The target is a bacterial DUF427 domain-containing protein.

Target sequence: MKATWNDIVLAESDDTVVVEGNHYFPPESLNKDYFKKSEHRTTCPWKGKAHYYDLVDNGNRAEDSAWYYPDPSDEASELKDHVAFYTSQVEVTE

Starting nanobody (VHH), numbered sequentially along the chain: QVQLVETGGGLVQPGGSLRLSCTASGFTSSNYYMRWVRQAPGKGLEWLSGILPDGSYTTYADSVKGRFTISRDNAKNTLYLQMNSLQPDDTAVYFCAAFEFYEFGPPIYEPFKEYWGQGTQVTVSS

A model of the two together, with the target as the first chain:
Amino acid sequence: MKATWNDIVLAESDDTVVVEGNHYFPPESLNKDYFKKSEHRTTCPWKGKAHYYDLVDNGNRAEDSAWYYPDPSDEASELKDHVAFYTSQVEVTE
Amino acid sequence: QVQLVETGGGLVQPGGSLRLSCTASGFTSSNYYMRWVRQAPGKGLEWLSGILPDGSYTTYADSVKGRFTISRDNAKNTLYLQMNSLQPDDTAVYFCAAFEFYEFGPPIYEPFKEYWGQGTQVTVSS
């Protein structure tokens, strides 16, 4: 799987976890230079509290376009630190 | 009103099997995440397993992985827990729980209601 934004490969991995139709990329597969931590938070009743990234490249920014669970519930423990993307802004392809 | 009713509990010998059922009624949407939770005597609640509305993803606590299997039949509004290789420390009240799942784009969920059954007793004893 490959996540692409503004012709930039944000992540690439064959080891994504698919949950609720989202590909969760391993943290080691991220091109971290393009990710900035956001203060935005949401809560999933079965996964836990989601943290967000902004995607940033020069003058381009996509706010809260990626999310991850740094401290997931036990139900979602395999997703710890894995990153998923809103496909309205980030292209996720094979 | 949503109701969850667990059945299938009882007394079983060590190494035995039971299948629990949880029948849901009063749902206005089939978009519910469902889970099994148990409470052993004198202990807190222990989450066991969960399943997405369409059954596409299941998750298990390490303590039951490989022995228990969660499934659902949405046509019958019924959740199942197949329990194999039961041991005395599996003795507990087993609860079915469900909460509404709104898809506004992951992982954003609207405030939701969580529903619980009354529980069914499982006793594993020789």
């Amino acid at each position: 799987m490959k996540a692409t934004w503004n012709d930039i490969v944000l992540a690439e991995s064959d080891d994504t976890v698919v949950v609720e139709g989202n590909h969760y990329f391993p943290p080691e597969s991220l091109n971290k230079d393009y990710f900035k931590k956001s203060e935005h938070r949401t809560t999933c009743p079965w996964k836990g509290k989601a943290h967000y990234y902004d995607l940033v490249d020069n003058g381009n920014r996509a706010e809260d376009s990626a999310w991850y669970y740094p401290d997931p519930s036990d139900e979602a423990s395999e997703l710890k630190d894995h990153v998923a993307f809103y496909t309205s802004q980030v292209e996720v392809t094979e | 009103q949503v109701q969850l009713v667990e059945t299938g509990g009882g007394l079983v010998q060590p190494g035995g099997s039971l299948r629990l059922s949880c029948t849901a009624s009063g749902f206005t949407s089939s978009n519910y995440y469902m889970r099994w939770v148990r409470q052993a005597p004198g202990k807190g609640l222990e989450w066991l397993s969960g399943i997405l509305p369409d059954g596409s993803y299941t998750t298990y606590a390490d303590s039951v992985k490989g022995r228990f299997t969660i499934s659902r039949d949405n046509a019958k509004n019924t959740l199942y827990l197949q329990m194999n290789s039961l041991q005395p420390d599996d003795t507990a009240v087993y609860f079915c729980a469900a909460f509404e799942f709104y898809e506004f784009g992951p992982p954003i969920y609207e405030p939701f209601k969580e529903y619980w059954g009354q529980g069914t007793q499982v006793t594993v004893s020789s």

All structures and binding outcomes here are computer predictions, not measurements.

## Trial 1: L52Y and T59N

Q: What do L52Y and T59N, both in the binder's CDR2, do to the starting design?

A: Predicted binding is reduced, and the starting design remains the incumbent, the best so far. Neither version can be placed reliably on the target, so contacts cannot explain the loss or assign it to either substitution.

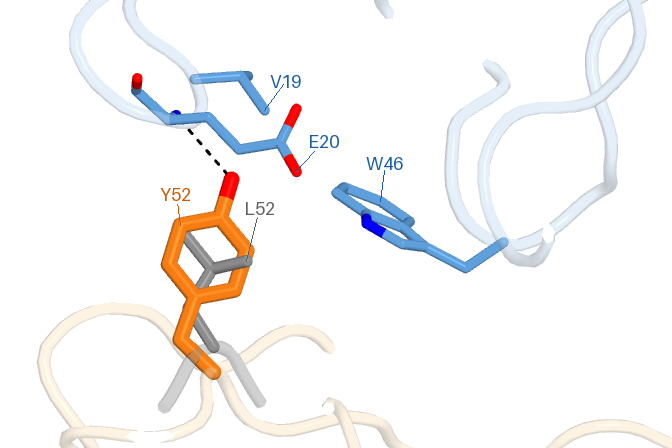
Binder substitution L52Y near target V19, E20 and W46, with the old side chain in gray, the new one in orange and target residues in blue. Dashes in these pictures mark polar contacts in a single prediction; some don't hold up in repeat predictions, and the text doesn't count them.

## Trial 2: F99Y and P106Y

Q: F99Y adds a hydroxyl in the binder's CDR3, and P106Y puts an aromatic ring further along the loop. What follows?

A: Predicted affinity is about the same, and neither substitution is kept. The binding geometry is still uncertain, so this says little about what either position prefers.

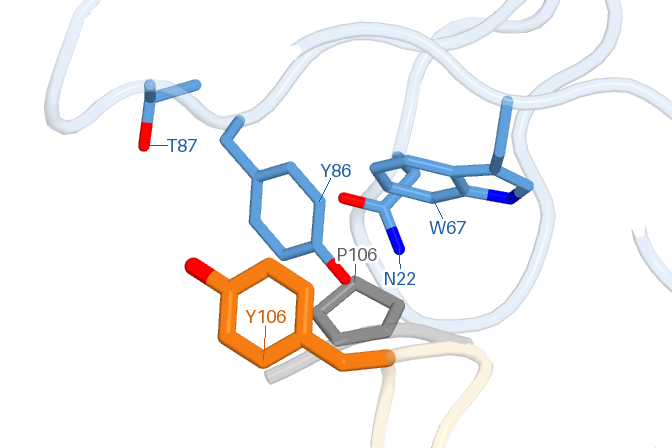
Binder substitution P106Y, with target N22, W67, Y86 and T87.

## Trial 3: F99P and Y109F

Q: How does the binder fare with F99P and Y109F, which remove an aromatic ring and a hydroxyl from CDR3?

A: The modelled interaction gets weaker, so the incumbent stays. With no dependable placement before or after, there are no contacts to compare, and either substitution could be responsible.

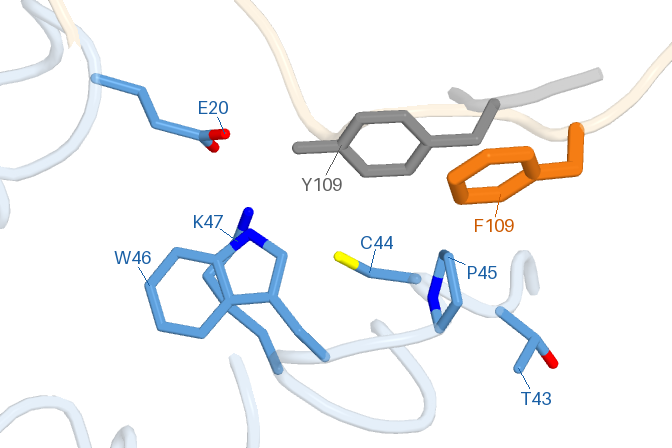
Binder substitution Y109F, with target E20, C44, P45 and K47.

## Trial 4: F101Y

Q: What is the effect of F101Y, a single added hydroxyl in the binder's CDR3?

A: Predicted affinity increases, and this variant becomes the incumbent. The binder now takes up a defined position, with its Y101 lying against target E20 and hydrogen bonding to it. Phenylalanine has no side-chain donor to offer a carboxylate, so the hydroxyl plausibly helps anchor the loop.

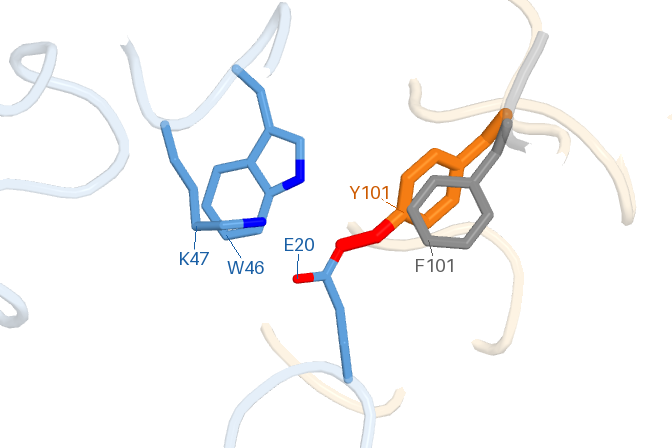
Binder substitution F101Y, with target E20, W46 and K47.

## Trial 5: Y57I and P111V

Q: What happens when the binder takes two branched aliphatic residues, through Y57I in CDR2 and P111V in CDR3?

A: Predicted binding is greatly reduced, and both are discarded. In the incumbent, binder Y57 rests against target V19 and W46 and hydrogen bonds to target E78, while binder P111 meets target P45. The variant has no reliable placement. Isoleucine offers neither tyrosine's flat ring nor its hydroxyl, a likely cost, but losing the proline may also unsettle CDR3.

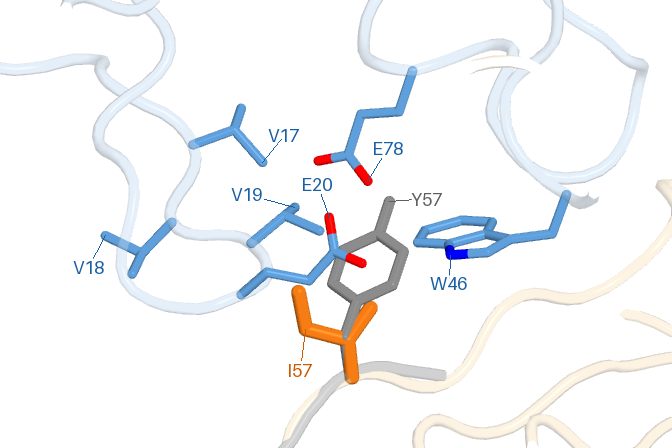
Binder substitution Y57I, laid onto the incumbent's pose, with target V19, W46 and E78.

## Trial 6: F99R

Q: F99R places a positive charge in the binder's CDR3. How does the prediction respond?

A: The modelled interaction gets much weaker, and F99 stays. Its ring sits against target P45 and W46, whereas the arginine variant cannot be docked with confidence. Those two target residues present largely nonpolar rings, which probably suit phenylalanine better than a flexible, charged side chain.

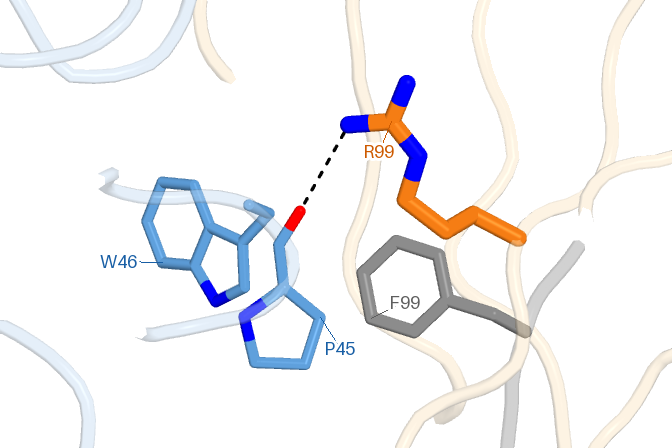
Binder substitution F99R, with target P45 and W46.

## Trial 7: Y33W

Q: What comes of enlarging an aromatic residue in the binder's CDR1 with Y33W?

A: Predicted affinity decreases, leaving the incumbent in place. Binder Y33 contacts target W46 and E75 and hydrogen bonds to the latter. With tryptophan, the binder's position becomes uncertain. The larger ring may be hard to accommodate with the surrounding loops as they are.

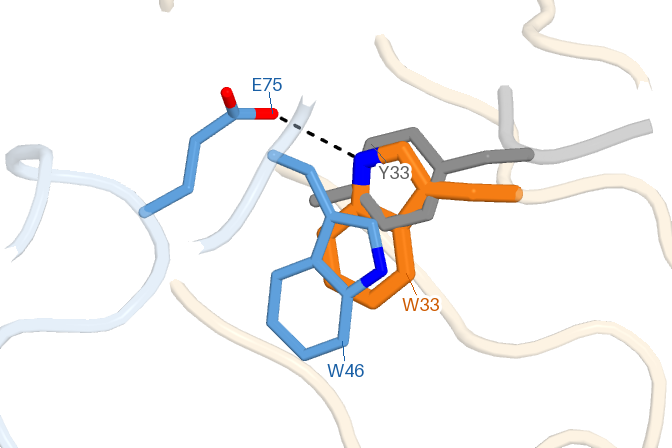
Binder substitution Y33W, with target W46 and E75.

## Trial 8: P107V

Q: P107V exchanges a proline for valine in the binder's CDR3. What is the result?

A: Predicted binding is improved, and P107V joins F101Y in the incumbent. Binder P107 lies against target W67, but V107 only grazes target T42, and neighbouring binder I108 loses its own contact with T42. These contacts do not explain the gain. One possibility is that lifting proline's backbone restriction lets the loop settle more comfortably.

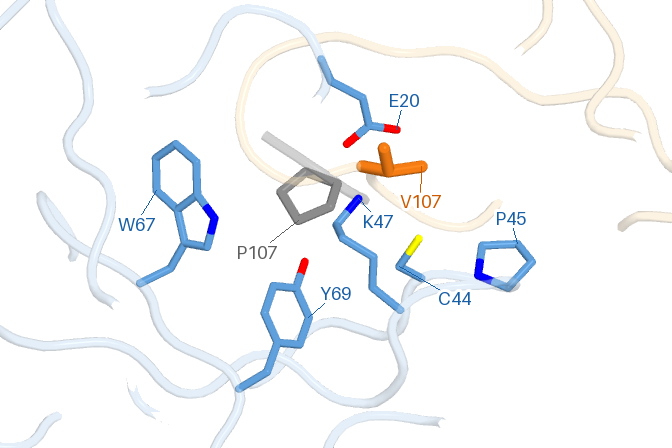
Binder substitution P107V, with target C44, P45, W67 and Y69.

## Trial 9: E103L and F112Y

Q: In the binder's CDR3, E103L removes a negative charge and F112Y adds a hydroxyl. How does the pair do?

A: The modelled interaction gets stronger, and both are carried forward. Binder E103 sits close to the like charge of target E20, whereas neutral L103 rests against that residue. Binder position 112 touches target P45 with either ring. Relief of charge repulsion is a reasonable reading, though neither substitution is tested alone.

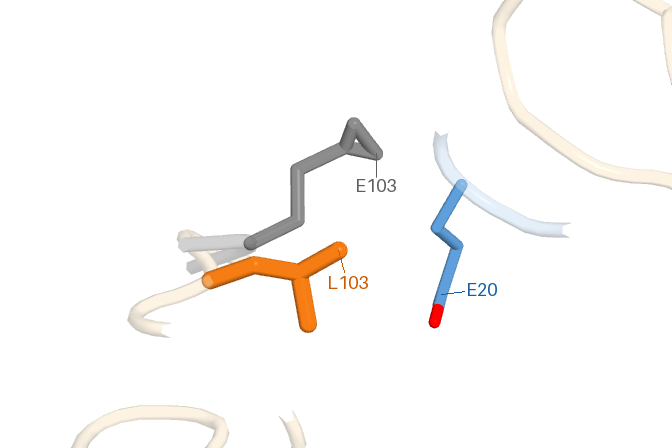
Binder substitution E103L, with target E20.

## Trial 10: Y101N and P106F

Q: What if one of the binder's CDR3 side chains shrinks and another grows, through Y101N and P106F?

A: Predicted affinity decreases sharply, and the pair is dropped. The incumbent's Y101 hydrogen bonds to target E20, and its P106 nestles among target Y52, W67 and Y86. The variant loses any well-defined placement. Asparagine may be too short to reach the glutamate, or phenylalanine too bulky for the aromatic cluster, but the effects cannot be separated.

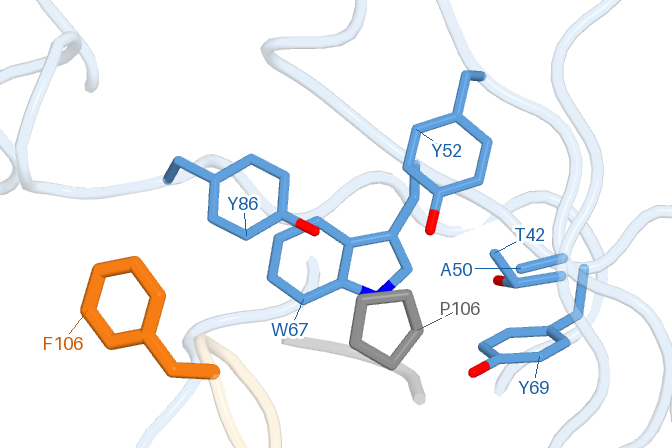
Binder substitution P106F, laid onto the incumbent's pose, with target Y52, W67 and Y86.

## Trial 11: Y33W

Q: How does Y33W in CDR1 fare now that the binder also carries P107V, E103L and F112Y?

A: Predicted binding is greatly reduced, and Y33 stays. The tyrosine still touches target W46 and hydrogen bonds to target E75, and the tryptophan variant again cannot be positioned reliably. The CDR3 substitutions apparently do not help the binder accommodate the larger ring.

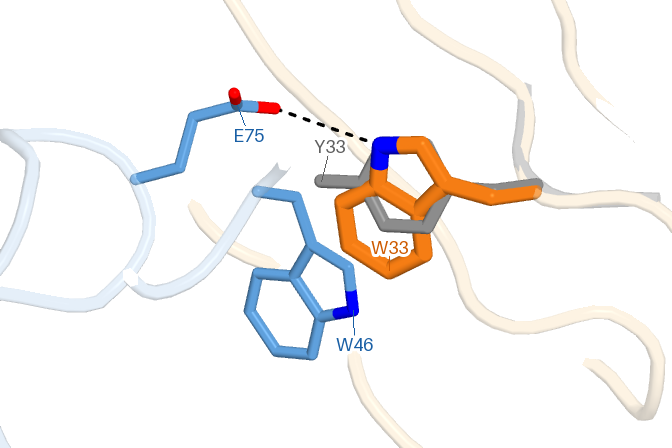
Binder substitution Y33W, shown beside target W46 and E75.

## Trial 12: P106I

Q: What does P106I, in the binder's CDR3, do by itself?

A: The modelled interaction gets weaker, so proline is retained. Isoleucine keeps the contacts with target Y52 and W67 but loses target Y86. Elsewhere, binder Y101 gains contact with target C44 and W46, including a hydrogen bond to W46, yet this does not make up the difference. Proline's compact ring, or the turn it imposes, may fit the aromatic cluster better.

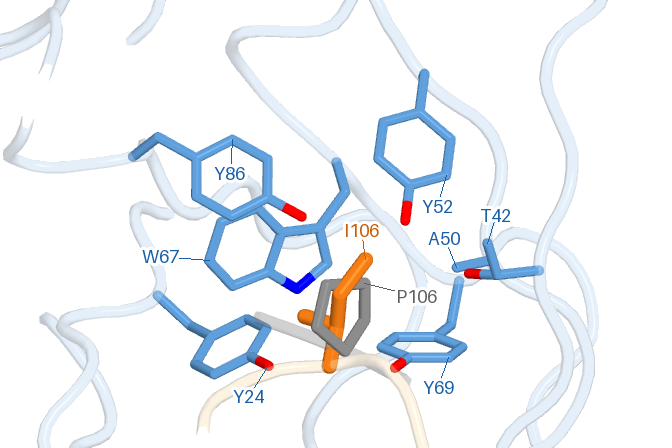
Binder substitution P106I, with target Y52, W67 and Y86.

## Trial 13: Y101H

Q: Y101H swaps one polar ring for another in the binder's CDR3. What changes?

A: Predicted binding is essentially unchanged, and the incumbent keeps Y101. Histidine preserves the hydrogen bond to target E20 and also leans against it. Together with trial 4, this suggests that the position favors a ring able to donate a hydrogen bond.

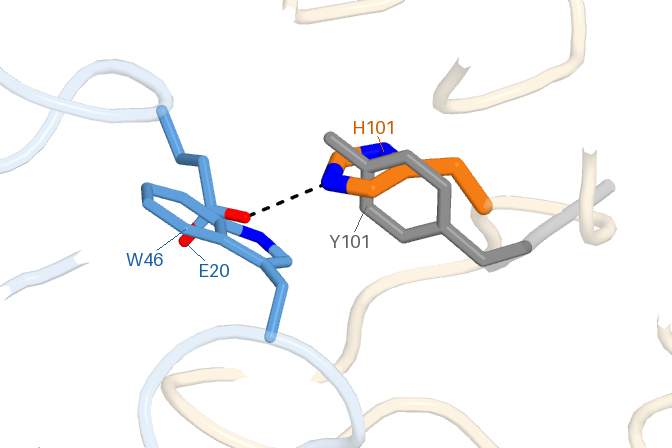
Binder substitution Y101H, with target E20 and W46.

## Trial 14: L52T and F99R

Q: How does the binder respond to two more polar side chains, from L52T in CDR2 and F99R in CDR3?

A: Predicted affinity decreases steeply, and neither is kept. Binder L52 touches target E20 and W46, while T52 reaches only W46. Binder R99 stays against target P45 and hydrogen bonds to its backbone, but gives up phenylalanine's contact with target W46. Although binder Y101 now meets that tryptophan, binder W47 and L103 part from target D74 and E20, respectively. Trial 6 makes F99R a likely cause, and the share due to L52T is unknown.

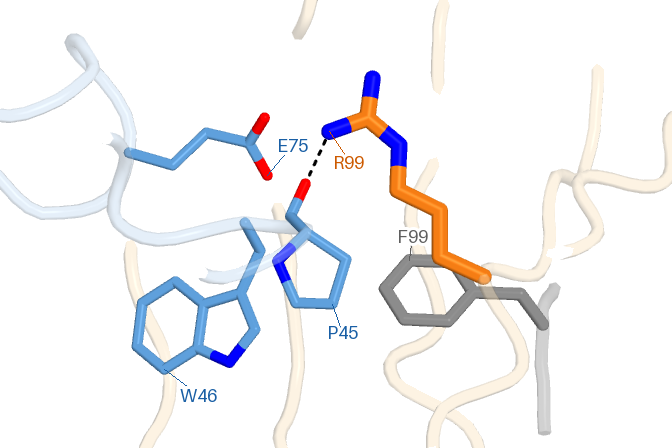
Binder substitution F99R, with target P45, W46 and E75.

## Trial 15: V107T

Q: V107T introduces a hydroxyl into the binder's CDR3 with little change of shape. What is the outcome?

A: The modelled interaction holds about steady, and V107 remains. Both side chains contact target T42, and threonine adds a hydrogen bond to the backbone of target T43. The backbone of binder P106 gains one to target Y69, while binder I108 loses touch with target C44. The new bonds may merely offset that loss and the cost of taking polar groups out of water.

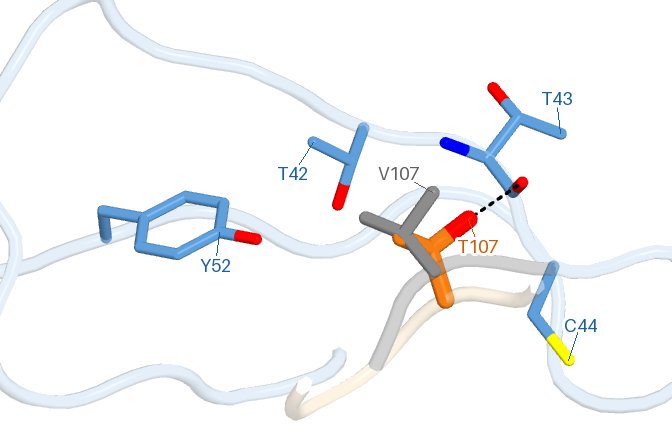
Binder substitution V107T, with target T42, T43, C44 and Y52.

## Trial 16: Y33W and P53S

Q: What happens when Y33W in the binder's CDR1 is combined with P53S in CDR2?

A: Predicted affinity increases, and both enter the incumbent. Like the tyrosine, binder W33 contacts target W46 and E75 and hydrogen bonds to E75. Binder position 53 makes no consistent target contact before or after. The binder shifts, however: its R35 comes against target E75, and its Y101 touches and hydrogen bonds to target W46. Binder T59 and I108 leave target E75 and C44, respectively.

Y33W alone greatly reduces predicted binding on this same incumbent in trial 11, so P53S makes the difference, perhaps by letting CDR2 relax around the larger ring. P53S is never tested alone, so whether the tryptophan itself adds anything is unknown.

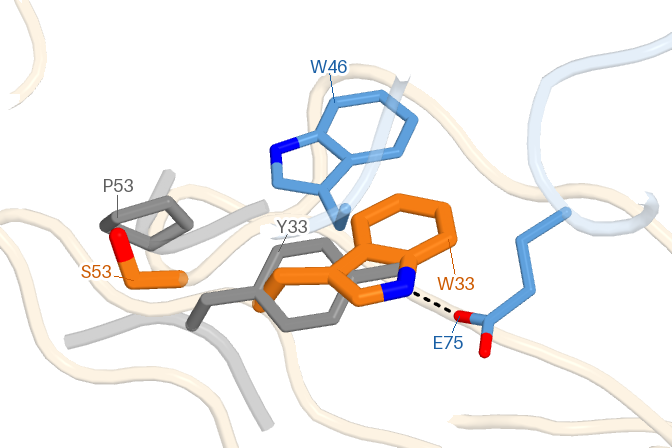
Binder substitutions Y33W and P53S, with target W46 and E75.

## What the predictions favor

The best design comes from trial 16 and carries Y33W, P53S, F101Y, E103L, P107V and F112Y. Its predicted binding is greatly improved over the start, and its interface is modelled with moderate confidence.

Final sequence: QVQLVETGGGLVQPGGSLRLSCTASGFTSSNYWMRWVRQAPGKGLEWLSGILSDGSYTTYADSVKGRFTISRDNAKNTLYLQMNSLQPDDTAVYFCAAFEYYLFGPVIYEPYKEYWGQGTQVTVSS

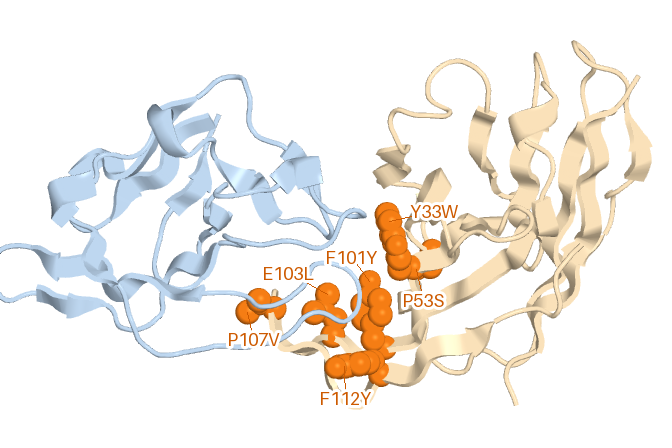
The whole final complex, with the target in pale blue, the binder in pale orange and side chains that differ from the start as orange spheres.

The predictions favor aromatic and nonpolar side chains around target P45 and W46. Binder F99 and Y101 touch both, W33, L52 and Y57 meet the tryptophan, and Y109 and Y112 meet the proline.

Beside the target's glutamates, they favor rings that can donate hydrogen bonds. Binder Y101 bonds to target E20, and histidine does about as well there. Binder Y109 bonds to target E20 and K47, binder Y57 to target E78, and binder W33 to target E75. That last glutamate also forms a salt bridge with binder R35, and the binder's framework W47 lies against it and target D74. Neutral leucine appears to suit binder position 103, next to target E20.

At target W67 and Y86, the predictions favor compact binder residues: proline at 106, whose backbone also hydrogen bonds to target N22, and valine at 107, where threonine does about as well before the binder shifts.

In the binder, they argue against arginine at 99, phenylalanine at 101, isoleucine at 106, proline at 107, and tryptophan at 33 while 53 is still proline. Less certainly, because the evidence comes from paired substitutions, they also disfavor an acid at 103, a short side chain at 101 and the loss of tyrosine at 57.